# Mutating a minibinder against a RelE/ParE family toxin

The target is a type II toxin-antitoxin system RelE/ParE family toxin from Gammaproteobacteria.

Target sequence: MRKVVFEGNTLETIRQLPDNTRHRSGYEIDRVQKDKEPENWKPFSTIGQGAREIRIQVDRQYRIIYIAKFEDKVHVLHVFEKKTKKTRKSDIEIAKNRLKAVIRRYR

Starting minibinder: MSKLEKAVKKFVNENKQDYLDPESFPLLGKEIAYNVDELKGVSRAEFEVKDGVFTGRYDMSDGSKVKIKLTLKGDSVTAEVEETPASEENQ

Folding the sequences together gives this model.
């Protein structure tokens, strides 16, 4: 099972999700740690090469941005509610900045 | 014993019965992270599972650090909690 790193406040955001959303997010992250793909995901290359979004809809639309290409770790970069068709620029920038910090740790 | 260590050990004692096998044991460690109120204010966390041992490393927003290690021994769970203050007082 790969290590998981919750960057920034992502663990706190997960703690505050509705219970069924939090359980589903844990399930999907566990799949990634076991070298399985989430049940519903897409690439998110605007954030960076190898970045992905997990798509969760239990009641509202949630996204978990992660990257799993560095060593044996899964980095959770951002967790947010998708309220509009386009991902907000602020959410993209949060994930990009956290990815930059991750990359610096591997150099 | 700190409030955090007491809370973690209490949580483990109350919830361990459903996690006493190698496949489910790591989930007990994650449940601590999701449910123990004394672990609020985390700015980064890393979880590792190896050989039946769960290790959670937490960077707290106040600059302190926490390490929680759970070990499964037969039908019992050992919980170790290490806390490093943001500024240490020497004695």
């Amino acid at each position: 099972m790969r290590k998981v790193v919750f960057e920034g406040n992502t663990l706190e955001t997960i703690r505050q999700l509705p219970d069924n959303t939090r359980h589903r997010s844990g399930y999907e992250i566990d799949r990634v740690q076991k070298d399985k793909e989430p049940e519903n995901w897409k690439p998110f290359s605007t954030i960076g090469q190898g970045a992905r979004e997990i798509r969760i809809q239990v009641d509202r639309q949630y996204r978990i941005i992660y990257i799993a290409k560095f060593e044996d770790k899964v980095h959770v970069l951002h967790v947010f509610e998708k309220k509009t068709k386009k991902t907000r620029k602020s959410d993209i920038e949060i994930a990009k900045n956290r990815l930059k910090a991750v990359i610096r740790r591997y150099r | 014993m700190s409030k955090l260590e007491k809370a973690v050990k209490k949580f483990v004692n109350e919830n361990k019965q459903d996690y006493l096998d190698p496949e489910s044991f790591p989930l007990l460690g994650k449940e601590i992270a999701y449910n123990v109120d004394e672990l609020k204010g985390v700015s980064r966390a890393e979880f590792e599972v190896k050989d039946g041992v769960f290790t959670g490393r937490y960077d707290m927003s106040d600059g302190s650090k926490v390490k929680i290690k759970l070990t499964l021994k037969g039908d019992s769970v050992t919980a170790e909690v290490e806390e490093t203050p943001a500024s240490e007082e020497n004695q």

Every structure and binding outcome here is a computed prediction, not a measurement.

## E46A

Consider E46A, in the binder's first strand. Does it raise, lower, or preserve binding?

It lowers predicted binding, so the starting design remains the running best. Glu46 forms salt bridges with target Lys3 and Lys73. Alanine keeps only the contact with target Val5, suggesting that the negative charge matters here.

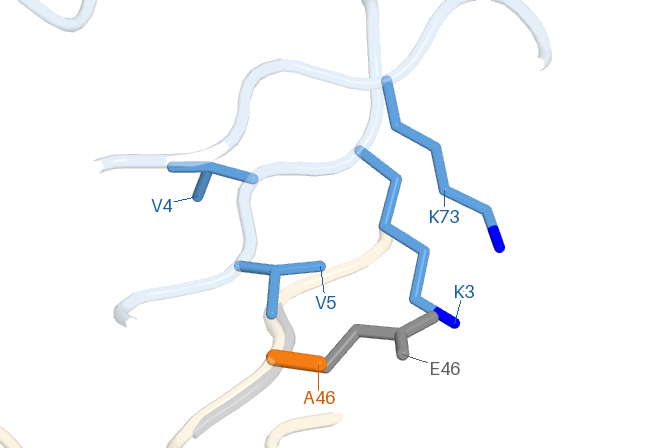
E46A beside target Lys3, Val5 and Lys73, with the old side chain gray, the new one orange and target residues blue. The close-ups each come from a single predicted structure, whose polar contacts are dashed; the discussion ignores those that don't recur across predictions.

## V36E

Would the V36E variant bind more weakly than the running best, or more strongly?

Probably neither; the predictions are roughly equal, and valine stays. This loop position hydrogen-bonds to target Arg15 through its backbone, which either residue can supply. Glutamate adds no salt bridge, and binder Asp37 loses its own with that arginine.

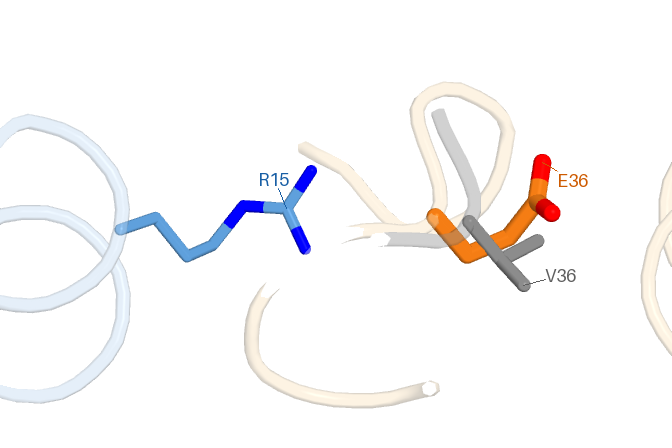
V36E beside target Arg15.

## A33F

Does A33F, in the second helix, strengthen binding?

No, predicted binding gets weaker. Phenylalanine lies against target Leu11, Glu12 and Arg15, but binder positions 33 and 36 lose their backbone hydrogen bonds to Arg15. Binder Val42 and Tyr58 also part from Leu11, so the ring probably crowds this patch.

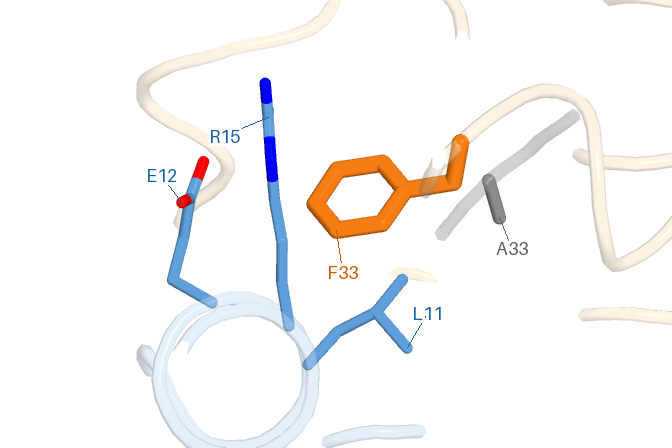
A33F with target Leu11, Glu12 and Arg15.

## V42M

Consider the loop mutation V42M. Does binding rise, fall, or hold?

It is predicted to fall sharply. Methionine still touches target Leu11 but loses valine's backbone hydrogen bond to target Glu12. Binder Ala33 and Tyr58 leave Leu11, and binder Glu46 loses its bridge to target Lys73. The longer side chain may wedge the surfaces apart.

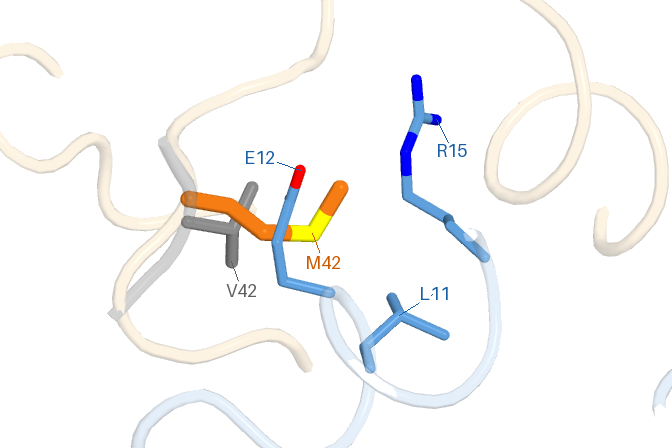
V42M with target Leu11, Glu12 and Arg15.

## L27N

Would the L27N variant bind more weakly or more strongly?

More strongly, the prediction says, and it becomes the running best. In the second helix, leucine and asparagine both only graze target Asp30, so the contacts do not explain the gain.

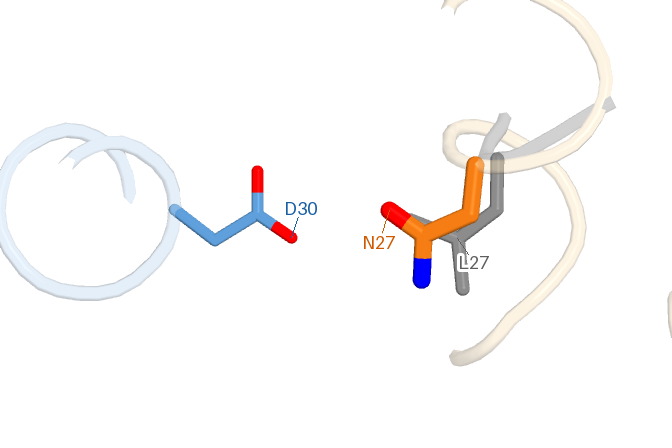
L27N near target Asp30.

## R44K

Does R44K, in the first strand, strengthen binding?

No, modeled binding weakens. Arg44 rests against target Val5 and Arg105 and forms a salt bridge with target Glu7. Lysine loses the bridge and the packing against Arg105, yet stays near that like charge. A positive charge alone seems insufficient.

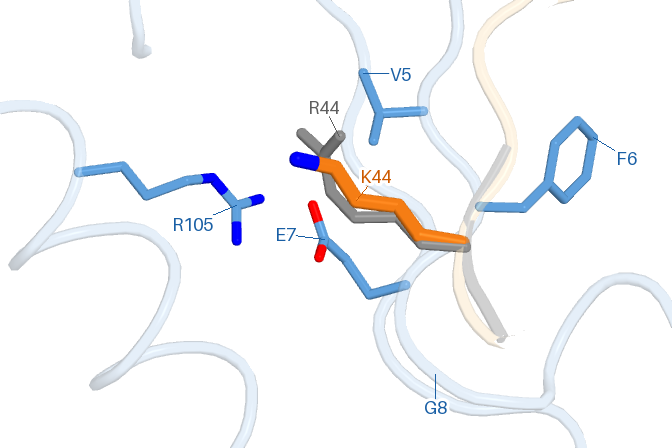
R44K with target Val5, Glu7 and Arg105.

## A33S and A45S

Consider A33S with A45S. Does the pair raise, lower, or preserve binding?

It greatly lowers predicted binding. Binder Ser33 keeps alanine's contacts. In the first strand, Ser45 keeps the backbone hydrogen bond to target Phe6 but no longer packs against it. Binder Phe47 gains contact with target Leu11, while binder Leu39 loses its backbone bond to target Arg15. Hydroxyl groups may suit this nonpolar patch poorly, though neither mutation is tested alone.

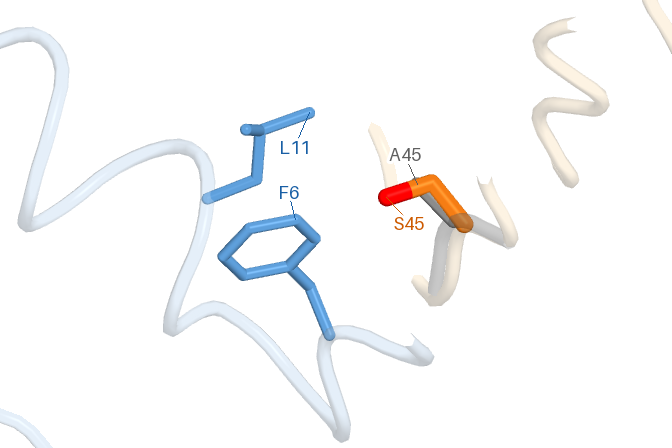
A45S with target Phe6 and Leu11.

## D37A

Would the D37A variant bind more weakly than the running best, or more strongly?

Probably neither; predicted binding is similar, and aspartate stays. Alanine gives up the loop's salt bridge to target Arg15 and hardly reaches that residue. The bridge apparently contributes little, as is common for charge pairs exposed to water.

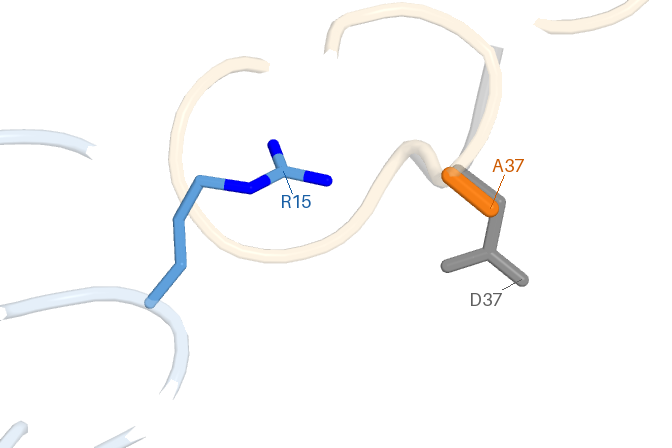
D37A beside target Arg15.

## A45S and F47Y

Does combining A45S and F47Y strengthen binding?

No, predicted binding becomes far weaker. Binder Ala45 and Phe47 pair with the backbone of target Phe6 and Val4, respectively, and make nonpolar contacts there. The variant cannot be placed reliably on the target, so a cost for burying hydroxyl groups is only a guess.

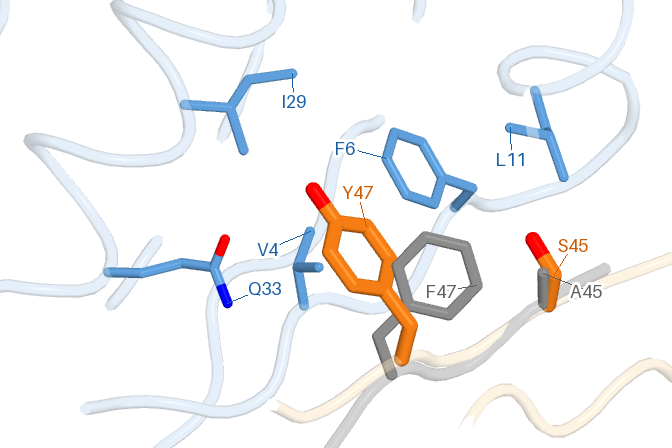
F47Y and A45S with target Val4, Phe6, Leu11, Ile29 and Gln33.

## R44S

Consider R44S. Does binding rise, fall, or hold?

It falls steeply in the prediction. Serine merely brushes target Val5, Phe6 and Gly8, giving up arginine's packing and its bridge to target Glu7. Binder Leu39 also loses its bond to target Arg15. Together with R44K, this suggests that the position needs arginine's reach and broad charged tip.

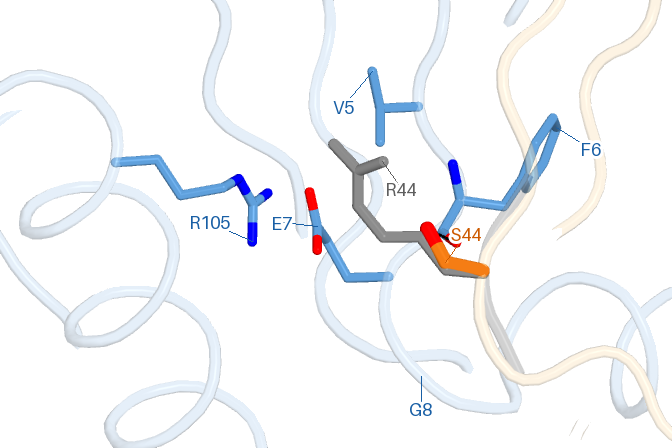
R44S with target Val5, Phe6, Glu7, Gly8 and Arg105.

## V42R and F47M

Would a variant carrying V42R and F47M bind more weakly or more strongly?

Far more weakly, by prediction. Binder Val42 normally sits against target Leu11, and binder Phe47 against target Val4 and Phe6. No dependable arrangement emerges for the variant, so contacts cannot assign blame. A long side chain at 42 is a suspect, given V42M.

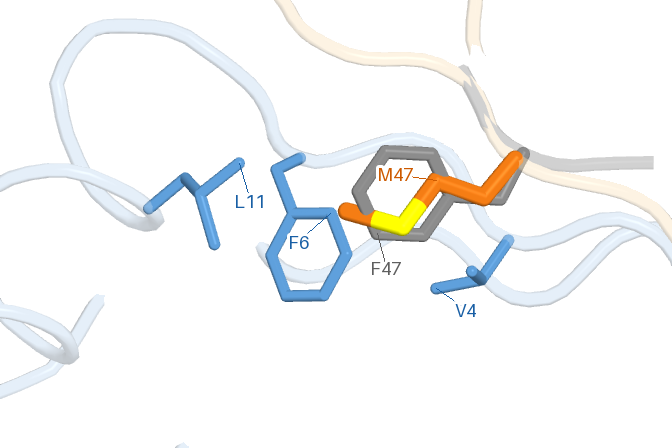
F47M with target Val4, Phe6 and Leu11.

## A45V

Does A45V strengthen binding?

No, computed binding gets weaker. Valine keeps alanine's contacts with target Phe6 and also reaches target Leu11. However, binder Tyr58 loses touch with that leucine, and binder Leu39 loses its bond to target Arg15. The added bulk appears to displace its neighbors.

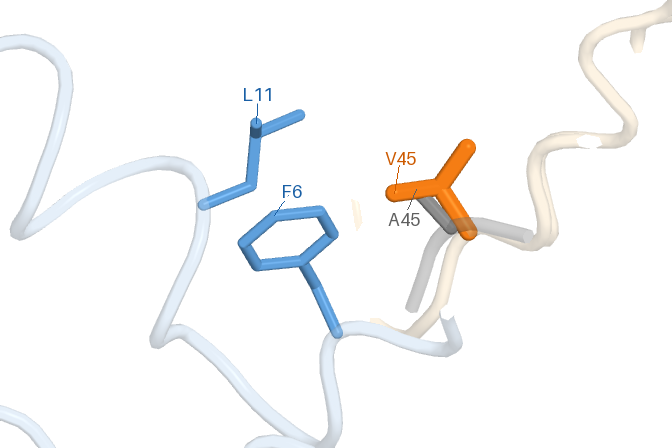
A45V with target Phe6 and Leu11.

## Y34F and F47M

Consider Y34F with F47M. Does the pair raise, lower, or preserve binding?

It raises predicted binding, and both join L27N in the running best. In the second helix, Phe34 keeps tyrosine's contacts with target Leu11, Ile14 and Arg22 and adds Phe6 and Gly26. Binder Met47 retains phenylalanine's strand contacts. Binder Glu23 and Asn35 gain hydrogen bonds to target Lys34 and Arg22, respectively, and binder Lys30 meets target Ile29.

Losing the hydroxyl may let the ring settle into the nonpolar patch, but neither mutation can be credited alone. Since Met47 is tolerated here, V42R looks the likelier cause of the earlier drop.

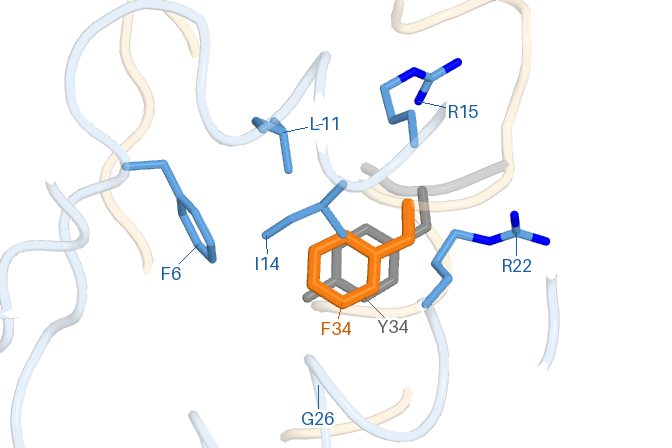
Y34F with target Phe6, Leu11, Ile14, Arg22 and Gly26.

## E31F

Would the E31F variant bind more weakly than the running best, or more strongly?

Stronger binding is expected, and the mutation is kept. Glu31, in the second helix, scarcely reaches target His23. Phenylalanine lies against target His23, Gly26 and Tyr27, plausibly using the room that glycine leaves. Binder Asn27 also meets target Tyr27, although binder Lys30 leaves target Ile29.

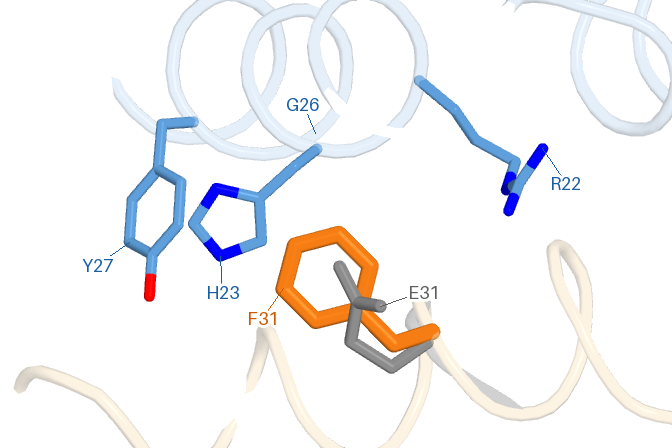
E31F with target His23, Gly26 and Tyr27.

## K30E

Does K30E, in the same helix, strengthen binding?

No, predicted binding gets much weaker. Binder Lys30 touches target Gly26, forms a salt bridge with target Asp30 and hydrogen-bonds to target Gln33. Glutamate loses all of this and probably repels the aspartate. Binder Glu23 and Asn27 lose packing contacts too.

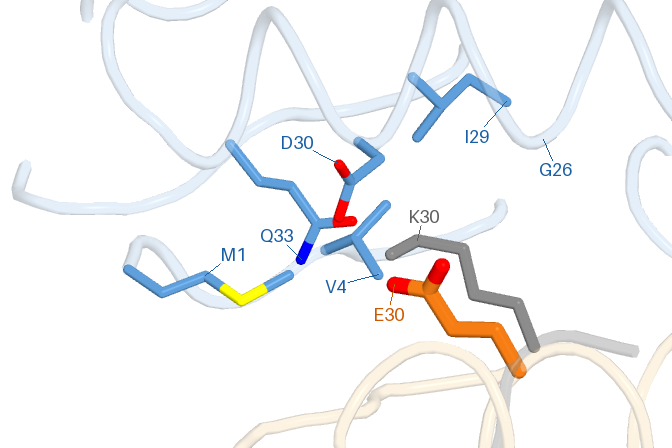
K30E with target Gly26, Asp30 and Gln33.

## E46R and E48P

Consider E46R with E48P, both in the first strand. Does binding rise, fall, or hold?

It is predicted to fall. Both new residues touch target Lys3, and binder Arg46 still meets target Val5, but the salt bridge to Lys3 is gone. That echoes E46A, although proline may also strain the strand.

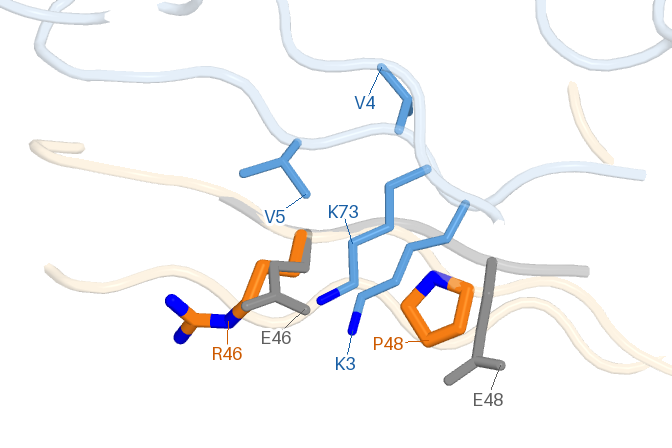
E46R and E48P with target Lys3, Val5 and Lys73.

## A45I

Would the A45I variant bind more weakly or more strongly?

Much more weakly, according to the prediction. Like valine, isoleucine keeps the contacts with target Phe6 and reaches target Leu11 as binder Tyr58 leaves it. Binder Ser43 also loses its backbone pairing with target Gly8, and binder Arg44 loses its bridge to target Glu7 and nears the like charge of target Lys73. The bulk probably pries the strands apart.

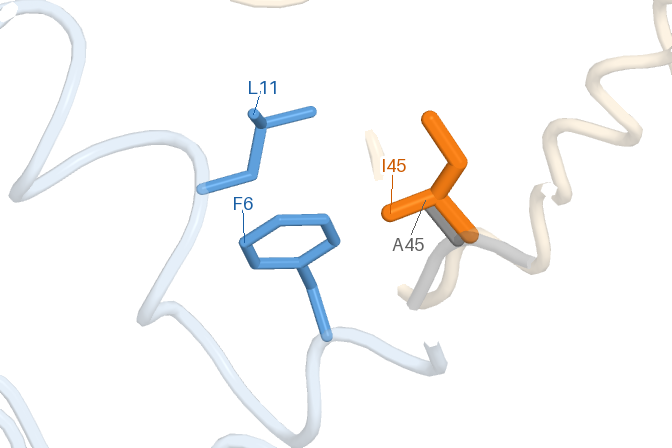
A45I with target Phe6 and Leu11.

## L27N, E31F, Y34F and F47M

Which design is best overall?

The one carrying these four mutations, which is predicted to bind far better than the starting design.

Final sequence: MSKLEKAVKKFVNENKQDYLDPESFPNLGKFIAFNVDELKGVSRAEMEVKDGVFTGRYDMSDGSKVKIKLTLKGDSVTAEVEETPASEENQ

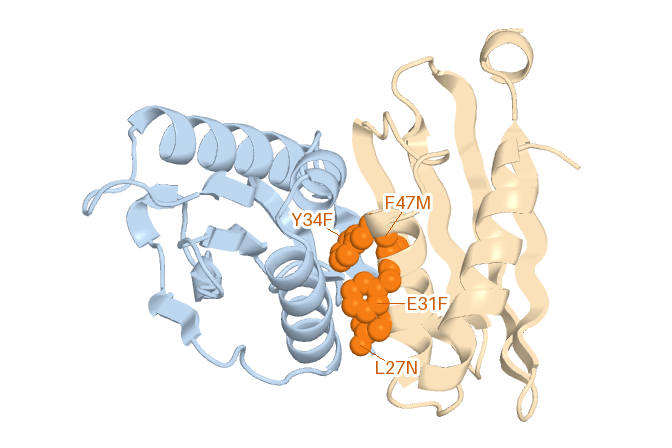
The final complex, with the target pale blue, the binder pale orange and the side chains that differ from the start as orange spheres.

What does this target want from a binder?

The predictions favor a binder strand whose positions 43, 45 and 47 pair with the backbone of target Gly8, Phe6 and Val4. Along it, they prefer arginine at 44 for target Glu7, small alanine at 45, glutamate at 46 for target Lys3, and a nonpolar residue at 47.

On the binder's helix, they favor asparagine at 27, lysine at 30 facing target Asp30, and phenylalanine at 31 over target Gly26. Phenylalanine at 34, tested only with Met47, covers the patch around target Leu11.

They disfavor extra bulk at binder positions 33, 42 and 45, a negative charge at 30, and losing the acid at 46. The paired mutations that add hydroxyl groups near target Phe6 also fare poorly, while the side-chain changes tried at loop positions 36 and 37 make little predicted difference.